Designing a minibinder against a putative 3-methyladenine DNA glycosylase

The target was a putative bacterial 3-methyladenine DNA glycosylase, assigned to a family of enzymes that remove alkylated bases from DNA.

Target sequence: MTLDPSASAASGTSRARRSPLAGLTAIPAAFYDRPADVVAREMLGALVVSDIGDVRCVAEIVETEAYVGPEDDASHAAARFGRTARNDPMFGPAGTAYVYRIYGVHWCLNTVTGAEGFGAAVLIRAAVPLAGIEWMRERRPDRPDRDLLRGPGNLARALAVDGTHNRLPMDRPPLWIAAGRGVPDAEVQTGPRIGITRAADWPLRFWVRGDPHVSRTPGGGSRRGG

The site consisted mostly of loops, with a few strand and helix residues, and it mixed nonpolar side chains with glycines and arginines. The binder was a helical protein of 83 residues. All structures and binding outcomes described here were computed, and none was tested by experiment.

Starting binder sequence: MFSKEELERARKVFAELLRAYKEGKPVEEAKKNFSEDDLKLLGKFLEEAGIGDNSNLEEVLAQFIDVDDPEEVFDQIAKSYNK

Predicted starting complex, target first:
């Protein structure tokens, strides 16, 4: 929590006009200098904040995936690939963004974790829209609010994340993570990551149990026919 | 290089496979609705675009399970493919 800079003693009405999410506190970079699976689990309930486009959007993270380093064959930084121009941001300082465009279609937002040079990250897969929802609707028209940030491509589009945000530190605007609520262990589900065929059974996806904003899973038990 | 007709065929196959996948149909079952020639064409397109082939089709489709418009997915892949 940052101090509320609008808490002026001169006017009580200035407090009434501010967002209930005013005074957000950035999660410090040291939080991310830990194993990707620990970070992914603990990012549940944190707030992704986008100040992109001179508007603020805030969403509560409810689904993450960990890509845990060179032994993780599903990772862009798996040892078989070596270090490439595309995956280079994964080897950067903990707490920086790794933003990539999958097959020219949509962007995916990751946070780099672990020691610089290790090559691990957390993918933010889904979130609950909390503030700036009108801007998210404008970017993703004609759908229910539940679906605005439901899936990594949808999340990036709703928050206006693109390749220009790659490598940015995520402890300050325009794209950052703020402290949010704690999610108790009893509310956390763990399971396989979505959309991979290597290390497919590793339990490196974390989500808030029962939350309707969590992304869909193909053929994975809870999936409903269309 | 793919002809206009080949791109239209690959587009249809891709979009229908992705749509079926989004509805929870296993990829190997959905593939049975298409000719071997159509599946080979799609595989060749994905390989030349540098994103896959028939052997990892499910991984490719899963990246787009939450995207609204399957045809647009293909069109963006085709647009980003460098000739």
């Amino acid at each position: 929590m940052t101090l509320d800079p609008s808490a002026s003693a001169a006017s009580g009405t200035s407090r009434a006009r501010r967002s209930p999410l005013a005074g957000l506190t950035a999660i410090p970079a040291a939080f991310y200098d830990r194993p990707a699976d620990v970070v992914a689990r603990e990012m549940l309930g944190a707030l992704v904040v986008s100040d992109i486009g001179d508007v603020r959007c805030v969403a509560e993270i409810v689904e993450t995936e960990a890509y845990v380093g060179p032994e993780d064959d599903a990772s862009h930084a798996a040892a078989r690939f070596g270090r490439t121009a595309r995956n280079d941001p994964m080897f950067g300082p903990a707490g920086t963004a790794y933003v990539y465009r999958i097959y020219g279609v949509h962007w995916c937002l990751n946070t780099v974790t672990g020691a610089e040079g290790f090559g691990a990250a957390v993918l933010i897969r889904a979130a609950v829209p909390l503030a700036g929802i009108e801007w998210m609707r404008e970017r993703r028209p004609d759908r229910p609010d539940r679906d605005l940030l439901r899936g990594p491509g949808n999340l990036a589009r709703a928050l206006a994340v693109d390749g220009t945000h790659n490598r940015l530190p995520m402890d300050r605007p325009p794209l950052w993570i703020a402290a949010g609520r704690g999610v108790p262990d009893a509310e956390v589900q763990t399971g396989p990551r979505i959309g991979i065929t290597r290390a497919a059974d590793w339990p490196l996806r974390f989500w808030v149990r029962g939350d309707p904003h969590v992304s869909r899973t193909p053929g994975g038990g809870s999936r409903r026919g269309g | 290089m793919f002809s206009k007709e080949e791109l239209e065929r690959a587009r249809k196959v891709f979009a229908e496979l992705l749509r079926a996948y989004k509805e929870g149909k296993p990829v190997e079952e959905a593939k049975k609705n298409f000719s071997e020639d159509d599946l080979k064409l799609l595989g060749k397109f994905l390989e030349e675009a540098g994103i896959g082939d028939n052997s990892n089709l499910e991984e490719v489709l899963a990246q787009f399970i939450d995207v609204d418009d399957p045809e647009e997915v293909f069109d963006q892949i085709a647009k980003s493919y460098n000739k």

In the starting model, the binder's Ile51, Gln63, Phe64 and Val73 covered the target segment from Ile102 to His106. Binder helix 4 also lay along the target loop from Gly195 to Thr197, while binder Tyr21 and Ile65 rested against target Pro218. In the loop after helix 4, the backbone of Asp66 formed a hydrogen bond with target Asn154, and Asp68 made salt bridges with target Arg140 and Arg143. Each candidate was built from the best design so far, called the baseline, and compared with it. All substitutions were in the binder.

1. Gly24→Ala, Glu59→Arg, Asp68→Met and Gln76→Phe together gave a poorer predicted binder. The candidate could not be placed reliably on the target, so only the old contacts were informative. Gly24 and Gln76 had been marginal to the interface, Glu59 had rested on target Thr197, and Asp68 had paired with target Arg140 and Arg143. Uncharged methionine could not have kept those salt bridges, a plausible cost that could not be separated from the other three changes. The starting design remained the baseline.

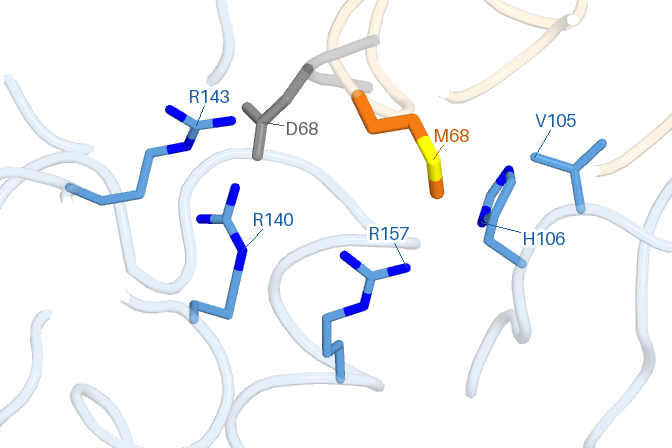
Asp68→Met, with the old side chain in gray, the new one in orange, and target residues including Arg140, Arg143 and Arg157 in blue. Here and below, any dashes link polar atoms that lie close in one sampled model; the description keeps to bonds found in a majority of the models.

2. Ser80→Asn increased predicted affinity. In helix 5, the serine had only grazed target Tyr103 and Gly104, whereas the asparagine formed a hydrogen bond to the backbone of Gly104. Glycine leaves its backbone relatively accessible, and the longer amide side chain probably spanned a gap that the serine hydroxyl could not. Asn80 was carried forward.

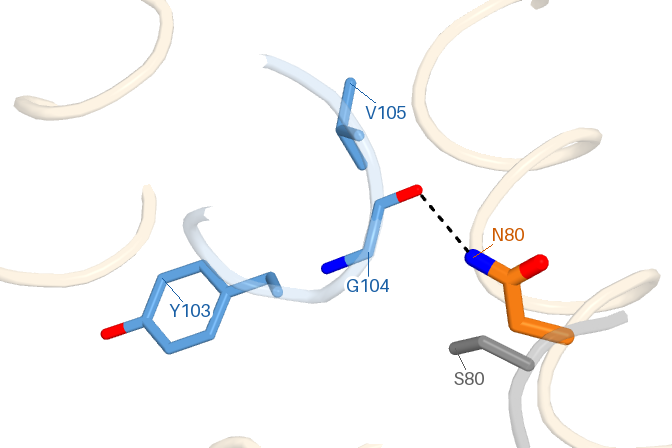
Ser80→Asn beside target Tyr103, Gly104 and Val105.

3. With Gln63→Leu, the modelled interaction got stronger. The glutamine, in helix 4, had lain against target Ile102 and Tyr103 and hydrogen-bonded to the backbone of Gly195. Leucine gave up that bond and packed against Ile102 and Gly195, suggesting that a nonpolar side chain suited the space beside the isoleucine. Contacts also shifted elsewhere: the backbone of binder Gly50 gained a hydrogen bond to target Tyr103, binder Asn56 met target Thr197, and binder Asp66 met target Arg216. Meanwhile, binder Phe64 lost its packing with Tyr103, and Asn80 lost its recent bond to Gly104. The benefit may therefore have come partly from a resettling of the whole interface. This candidate became the baseline.

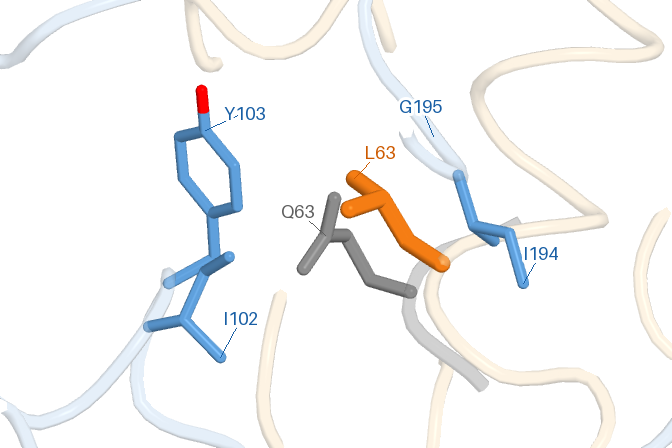
Gln63→Leu with target Ile102, Tyr103, Ile194 and Gly195.

4. Ala62→Gly underperformed in silico. The alanine had made light contact with target Ile194 and Gly195, and the glycine retained only the light contact with Ile194. New packing between binder Tyr21 and target Gly219 did not compensate. Because glycine makes a backbone more flexible, it may have destabilized helix 4 as well as removing a little contact surface. Ala62 was kept.

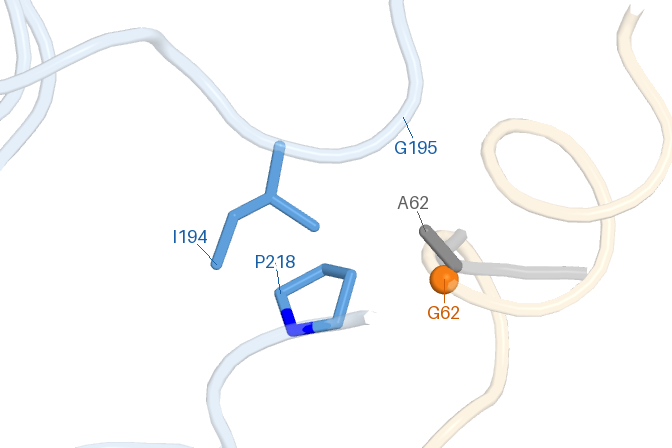
Ala62→Gly near target Ile194, Gly195 and Pro218.

5. Tyr21→Ser, Ala49→Arg, Leu63→Ile and Asp66→Ala sharply decreased predicted affinity. No dependable bound arrangement emerged. In the baseline, Asp66 had nestled among target Arg150, Gly151, Ser215 and Arg216, with hydrogen bonds to Asn154 and the Arg216 backbone. Alanine removed a carboxylate from these basic surroundings. Serine also removed the ring that had covered target Pro218, isoleucine altered the shape facing target Ile102, and arginine added bulk near target Tyr103. Any of these could have contributed, and none was retained.

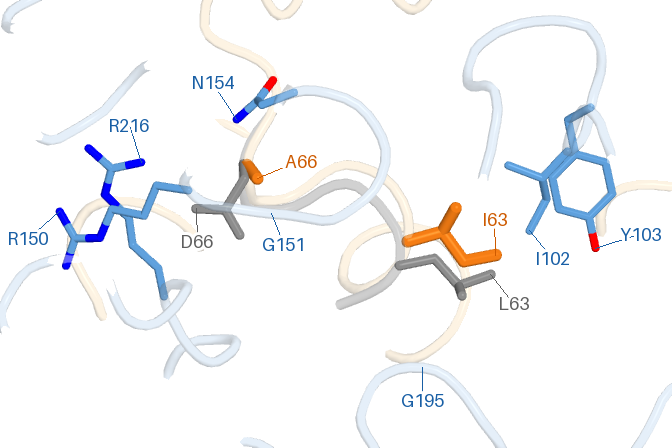
Asp66→Ala and Leu63→Ile among target residues including Ile102, Arg150, Asn154, Gly195 and Arg216.

6. The candidate carrying Tyr21→Gly, Lys22→Tyr, Glu59→Trp and Val73→Ile was a much poorer predicted binder. Its position on the target was uncertain. Previously, Tyr21 had contacted target Pro218, Lys22 had sat near the like charge of target Arg216, Glu59 had lain along target Gly195 to Thr197, and Val73 had met target Val105. Losing the ring at position 21 or crowding the target loop with tryptophan could have explained the result, but neither was tested alone. The baseline stood.

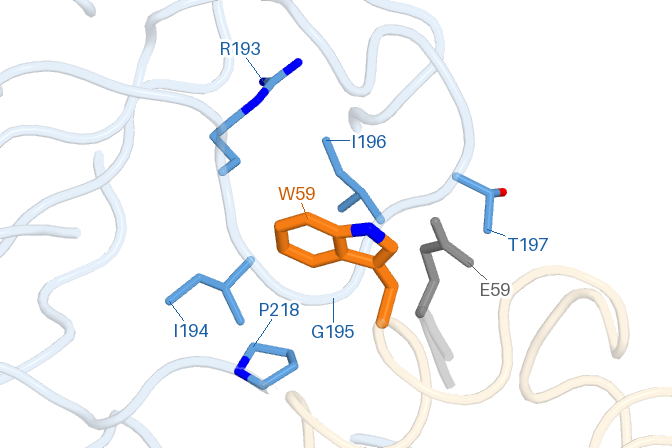
Glu59→Trp with the target stretch from Arg193 to Thr197, and Pro218.

7. Gly50→Ala was predicted to diminish binding greatly. This loop glycine had hydrogen-bonded through its backbone to target Tyr103, and adding one methyl group left no trustworthy model of the complex. Glycine can adopt backbone angles that are unfavorable for other residues, so the loop may have needed that freedom, or may simply have had no room for a side chain. Gly50 stayed.

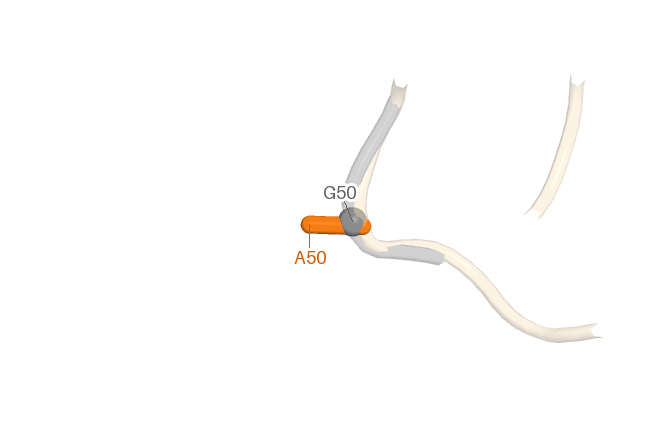
Gly50→Ala, with the candidate superimposed on the earlier design's pose and no target residue near enough to be drawn.

8. Glu59→Ala outperformed the baseline in silico. The glutamate had extended from helix 4 across target Gly195, Ile196 and Thr197, while the alanine contacted only Gly195. A carboxylate pressed against a loop without a charged partner can cost more in lost hydration than it returns in packing. Relief of that cost, along with alanine's preference for helices, may have explained why the smaller contact was favored. Ala59 entered the baseline.

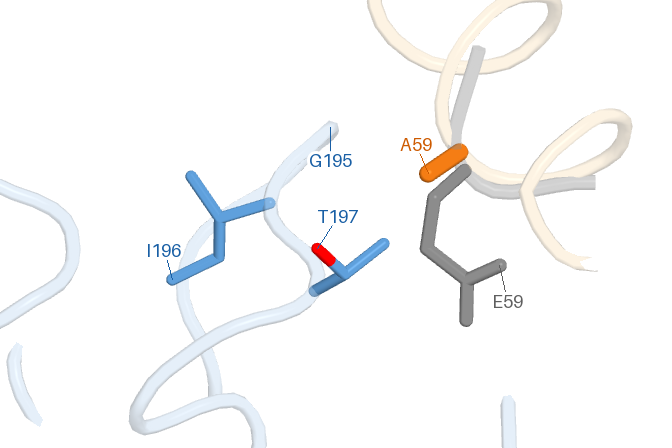
Glu59→Ala alongside target Gly195, Ile196 and Thr197.

9. With Ala59→Arg, Phe64→Tyr, Asp66→Leu and Ile77→Trp, the modelled interaction got much weaker. The new contacts could not be established. In the baseline, Asp66 had by then formed a salt bridge with target Arg216, which leucine could not have reproduced. The other substitutions all enlarged residues already against the target: Ala59 at Gly195, Phe64 at Val105 and His106, and Ile77 at Val105. Both lost charge pairing and crowding were reasonable explanations, and the candidate was set aside.

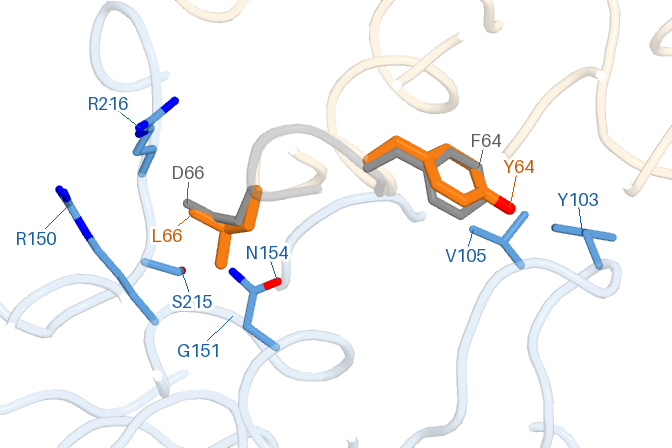
Asp66→Leu and Phe64→Tyr superimposed on the earlier design's pose, with target residues including Tyr103, Val105, Arg150, Asn154 and Arg216.

10. Gln76→Lys left predicted affinity essentially unchanged. Both side chains packed against target Val105 from helix 5, and the lysine added a hydrogen bond to that residue's backbone. It also brought a positive charge close to target Arg101, so repulsion may have offset the new bond. The baseline kept Gln76.

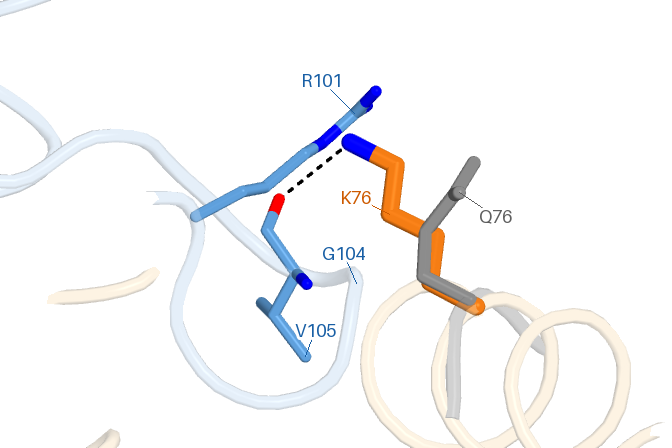
Gln76→Lys near target Arg101, Gly104 and Val105.

11. Ala62→Leu decreased predicted affinity. Where alanine had only brushed target Ile194 and Gly195, leucine packed against Ile194 and Pro218, so the contacts alone did not explain the loss. Taken with the glycine result, it suggested that alanine was large enough to support the helix and small enough to let it sit comfortably against the target loop. Ala62 was again retained.

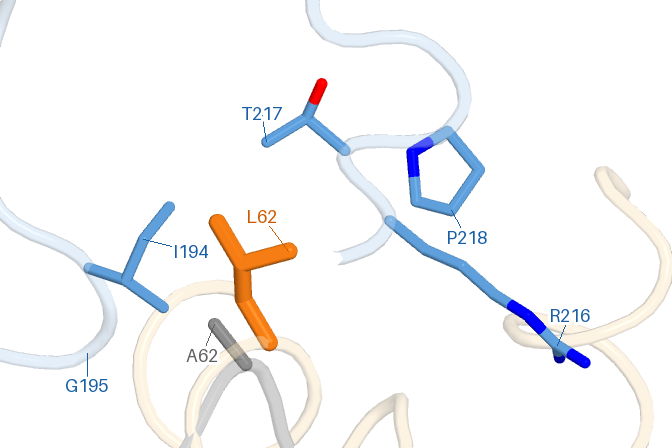
Ala62→Leu with target Ile194, Gly195 and the stretch from Arg216 to Pro218.

12. Ile77→Met performed about as well as the baseline in silico. The isoleucine in helix 5 had packed against target Val105, whereas methionine only skimmed Val105 and Tyr103. Binder Phe64, however, gained packing with target Ile102 and Tyr103. Nonpolar contact appeared to have been redistributed without net benefit, and Ile77 remained.

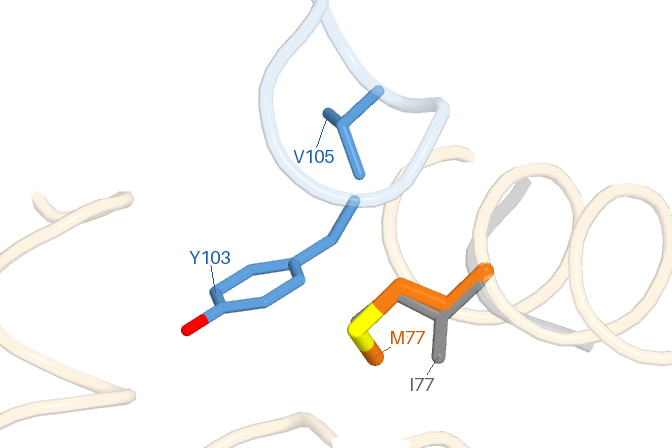
Ile77→Met beside target Tyr103 and Val105.

13. Lys22→Gln, Val60→Ile, Val67→Ala and Gln76→Lys were together predicted to boost binding. Glutamine at position 22, in helix 1, removed a positive charge near target Arg216 and touched that residue only lightly. Lys76 again packed against target Val105 and bonded to its backbone, this time without a close approach to Arg101. Position 60 had no persistent target contact before or after, and position 67 lost faint contacts with target His106 and Asn154. Since Gln76→Lys alone had been neutral, the gain probably depended on at least one of its companions, with reduced charge repulsion a plausible contributor. All four were carried forward.

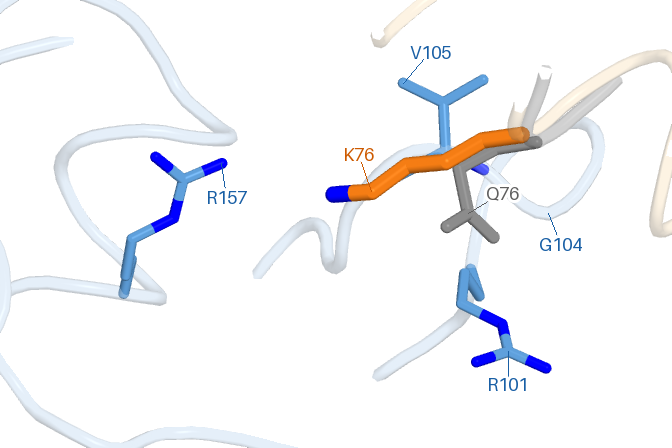
Gln76→Lys with target Arg101, Gly104, Val105 and Arg157.

14. Glu23→Asp made no appreciable difference to the modelled interaction. Neither residue held a lasting contact with the target from this spot in helix 1, although the neighboring Gln22 settled against target Arg216. A neutral result was consistent with preserving the charge at a position outside the interface. The substitution was not adopted.

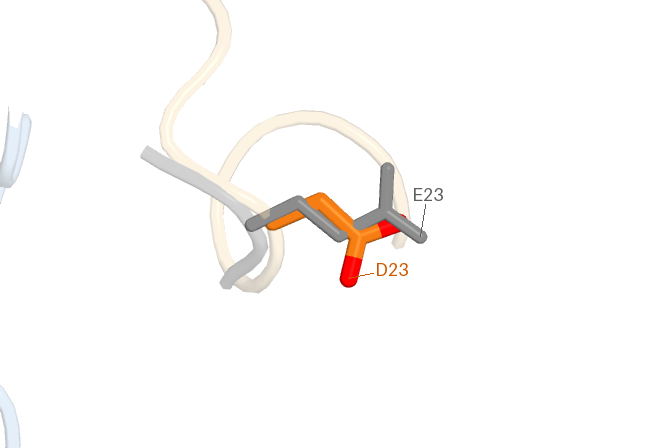
Glu23→Asp, with no target residue close enough to be shown.

15. Gln22→Arg, Ala62→Gly, Phe64→Tyr and Ile65→Arg underperformed in silico by a wide margin. The complex was too uncertain for new contacts to be read. Gln22 had been near target Arg216 and Ile65 had packed against it, so arginines at these positions may have been repelled. Ala62→Gly had already been unfavorable alone, and tyrosine added a hydroxyl to the ring that had rested on target Val105 and His106. The share of each change was unknown, and the baseline was unchanged.

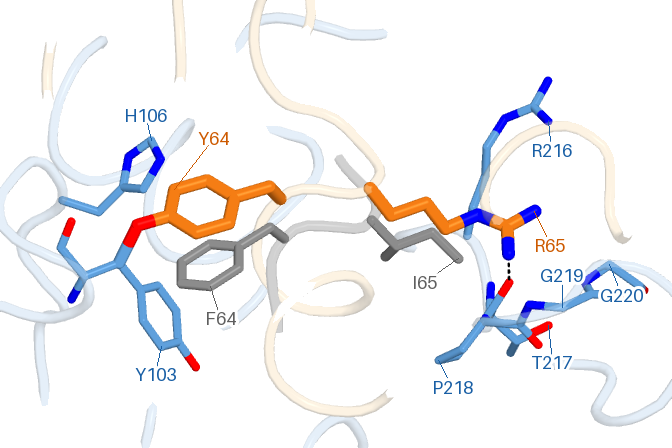
Phe64→Tyr and Ile65→Arg with target Tyr103, His106 and the stretch from Arg216 to Gly220.

16. Combining Ala62→Leu, Asp66→Glu, Lys76→Tyr and Ile77→Val produced a far poorer predicted binder. No convincing placement on the target was found. Glutamate preserved the charge of Asp66, but its extra length may have fitted badly among target Arg150, Gly151, Ser215 and Arg216. Leu62 had already been unfavorable alone, tyrosine replaced the lysine that had bonded to target Val105, and valine shortened another side chain touching Val105. No single cause could be assigned, and the candidate was dropped.

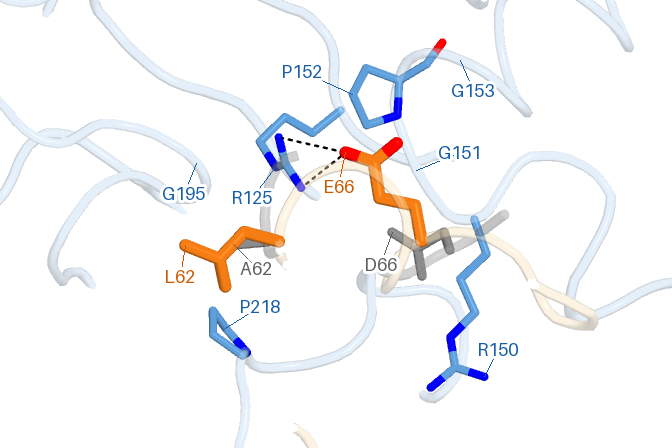
Asp66→Glu and Ala62→Leu among target residues including Arg125, Arg150, Gly151, Gly195 and Pro218.

The best design was candidate 13, a far better predicted binder than the starting design, with a confidently modelled interface. It carried Lys22→Gln, Glu59→Ala, Val60→Ile, Gln63→Leu, Val67→Ala, Gln76→Lys and Ser80→Asn.

Final binder sequence: MFSKEELERARKVFAELLRAYQEGKPVEEAKKNFSEDDLKLLGKFLEEAGIGDNSNLEAILALFIDADDPEEVFDKIAKNYNK

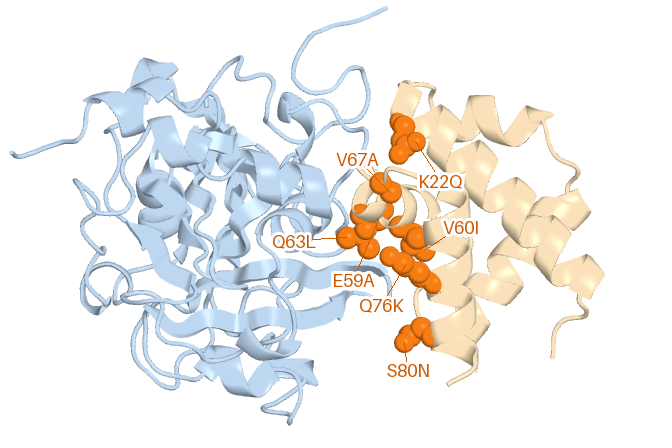
The whole final complex, with the target in pale blue, the binder in pale orange, and side chains that differ from the start as orange spheres.

Overall, the predictions favored a largely nonpolar face over the target segment from Ile102 to His106, supplied by binder Ile51, Leu63, Phe64, Val73 and Ile77. At its edge, binder Lys76 bonded to the target backbone, and Asn80 lay against target Tyr103 and Gly104. Opposite the target loop around Gly195, they favored alanine at binder positions 59 and 62. The target's arginine-rich region was met by acidic residues, with Asp66 between target Arg150 and Arg216 and Asp68 paired with target Arg140 and Arg143. Nearby, binder Tyr21 covered target Pro218, while uncharged Gln22 and Ile65 faced Arg216.

Single substitutions supported the preferences for Gly50, Ala59, Ala62, Leu63 and Asn80, whereas the case for Tyr21, Phe64 and the two aspartates rested on contacts and combined changes. The predictions argued most directly against adding a side chain at position 50 and against shrinking or enlarging Ala62. More tentatively, they disfavored replacing either aspartate, putting a bulky residue at position 59, and placing positive charge beside the target's arginines.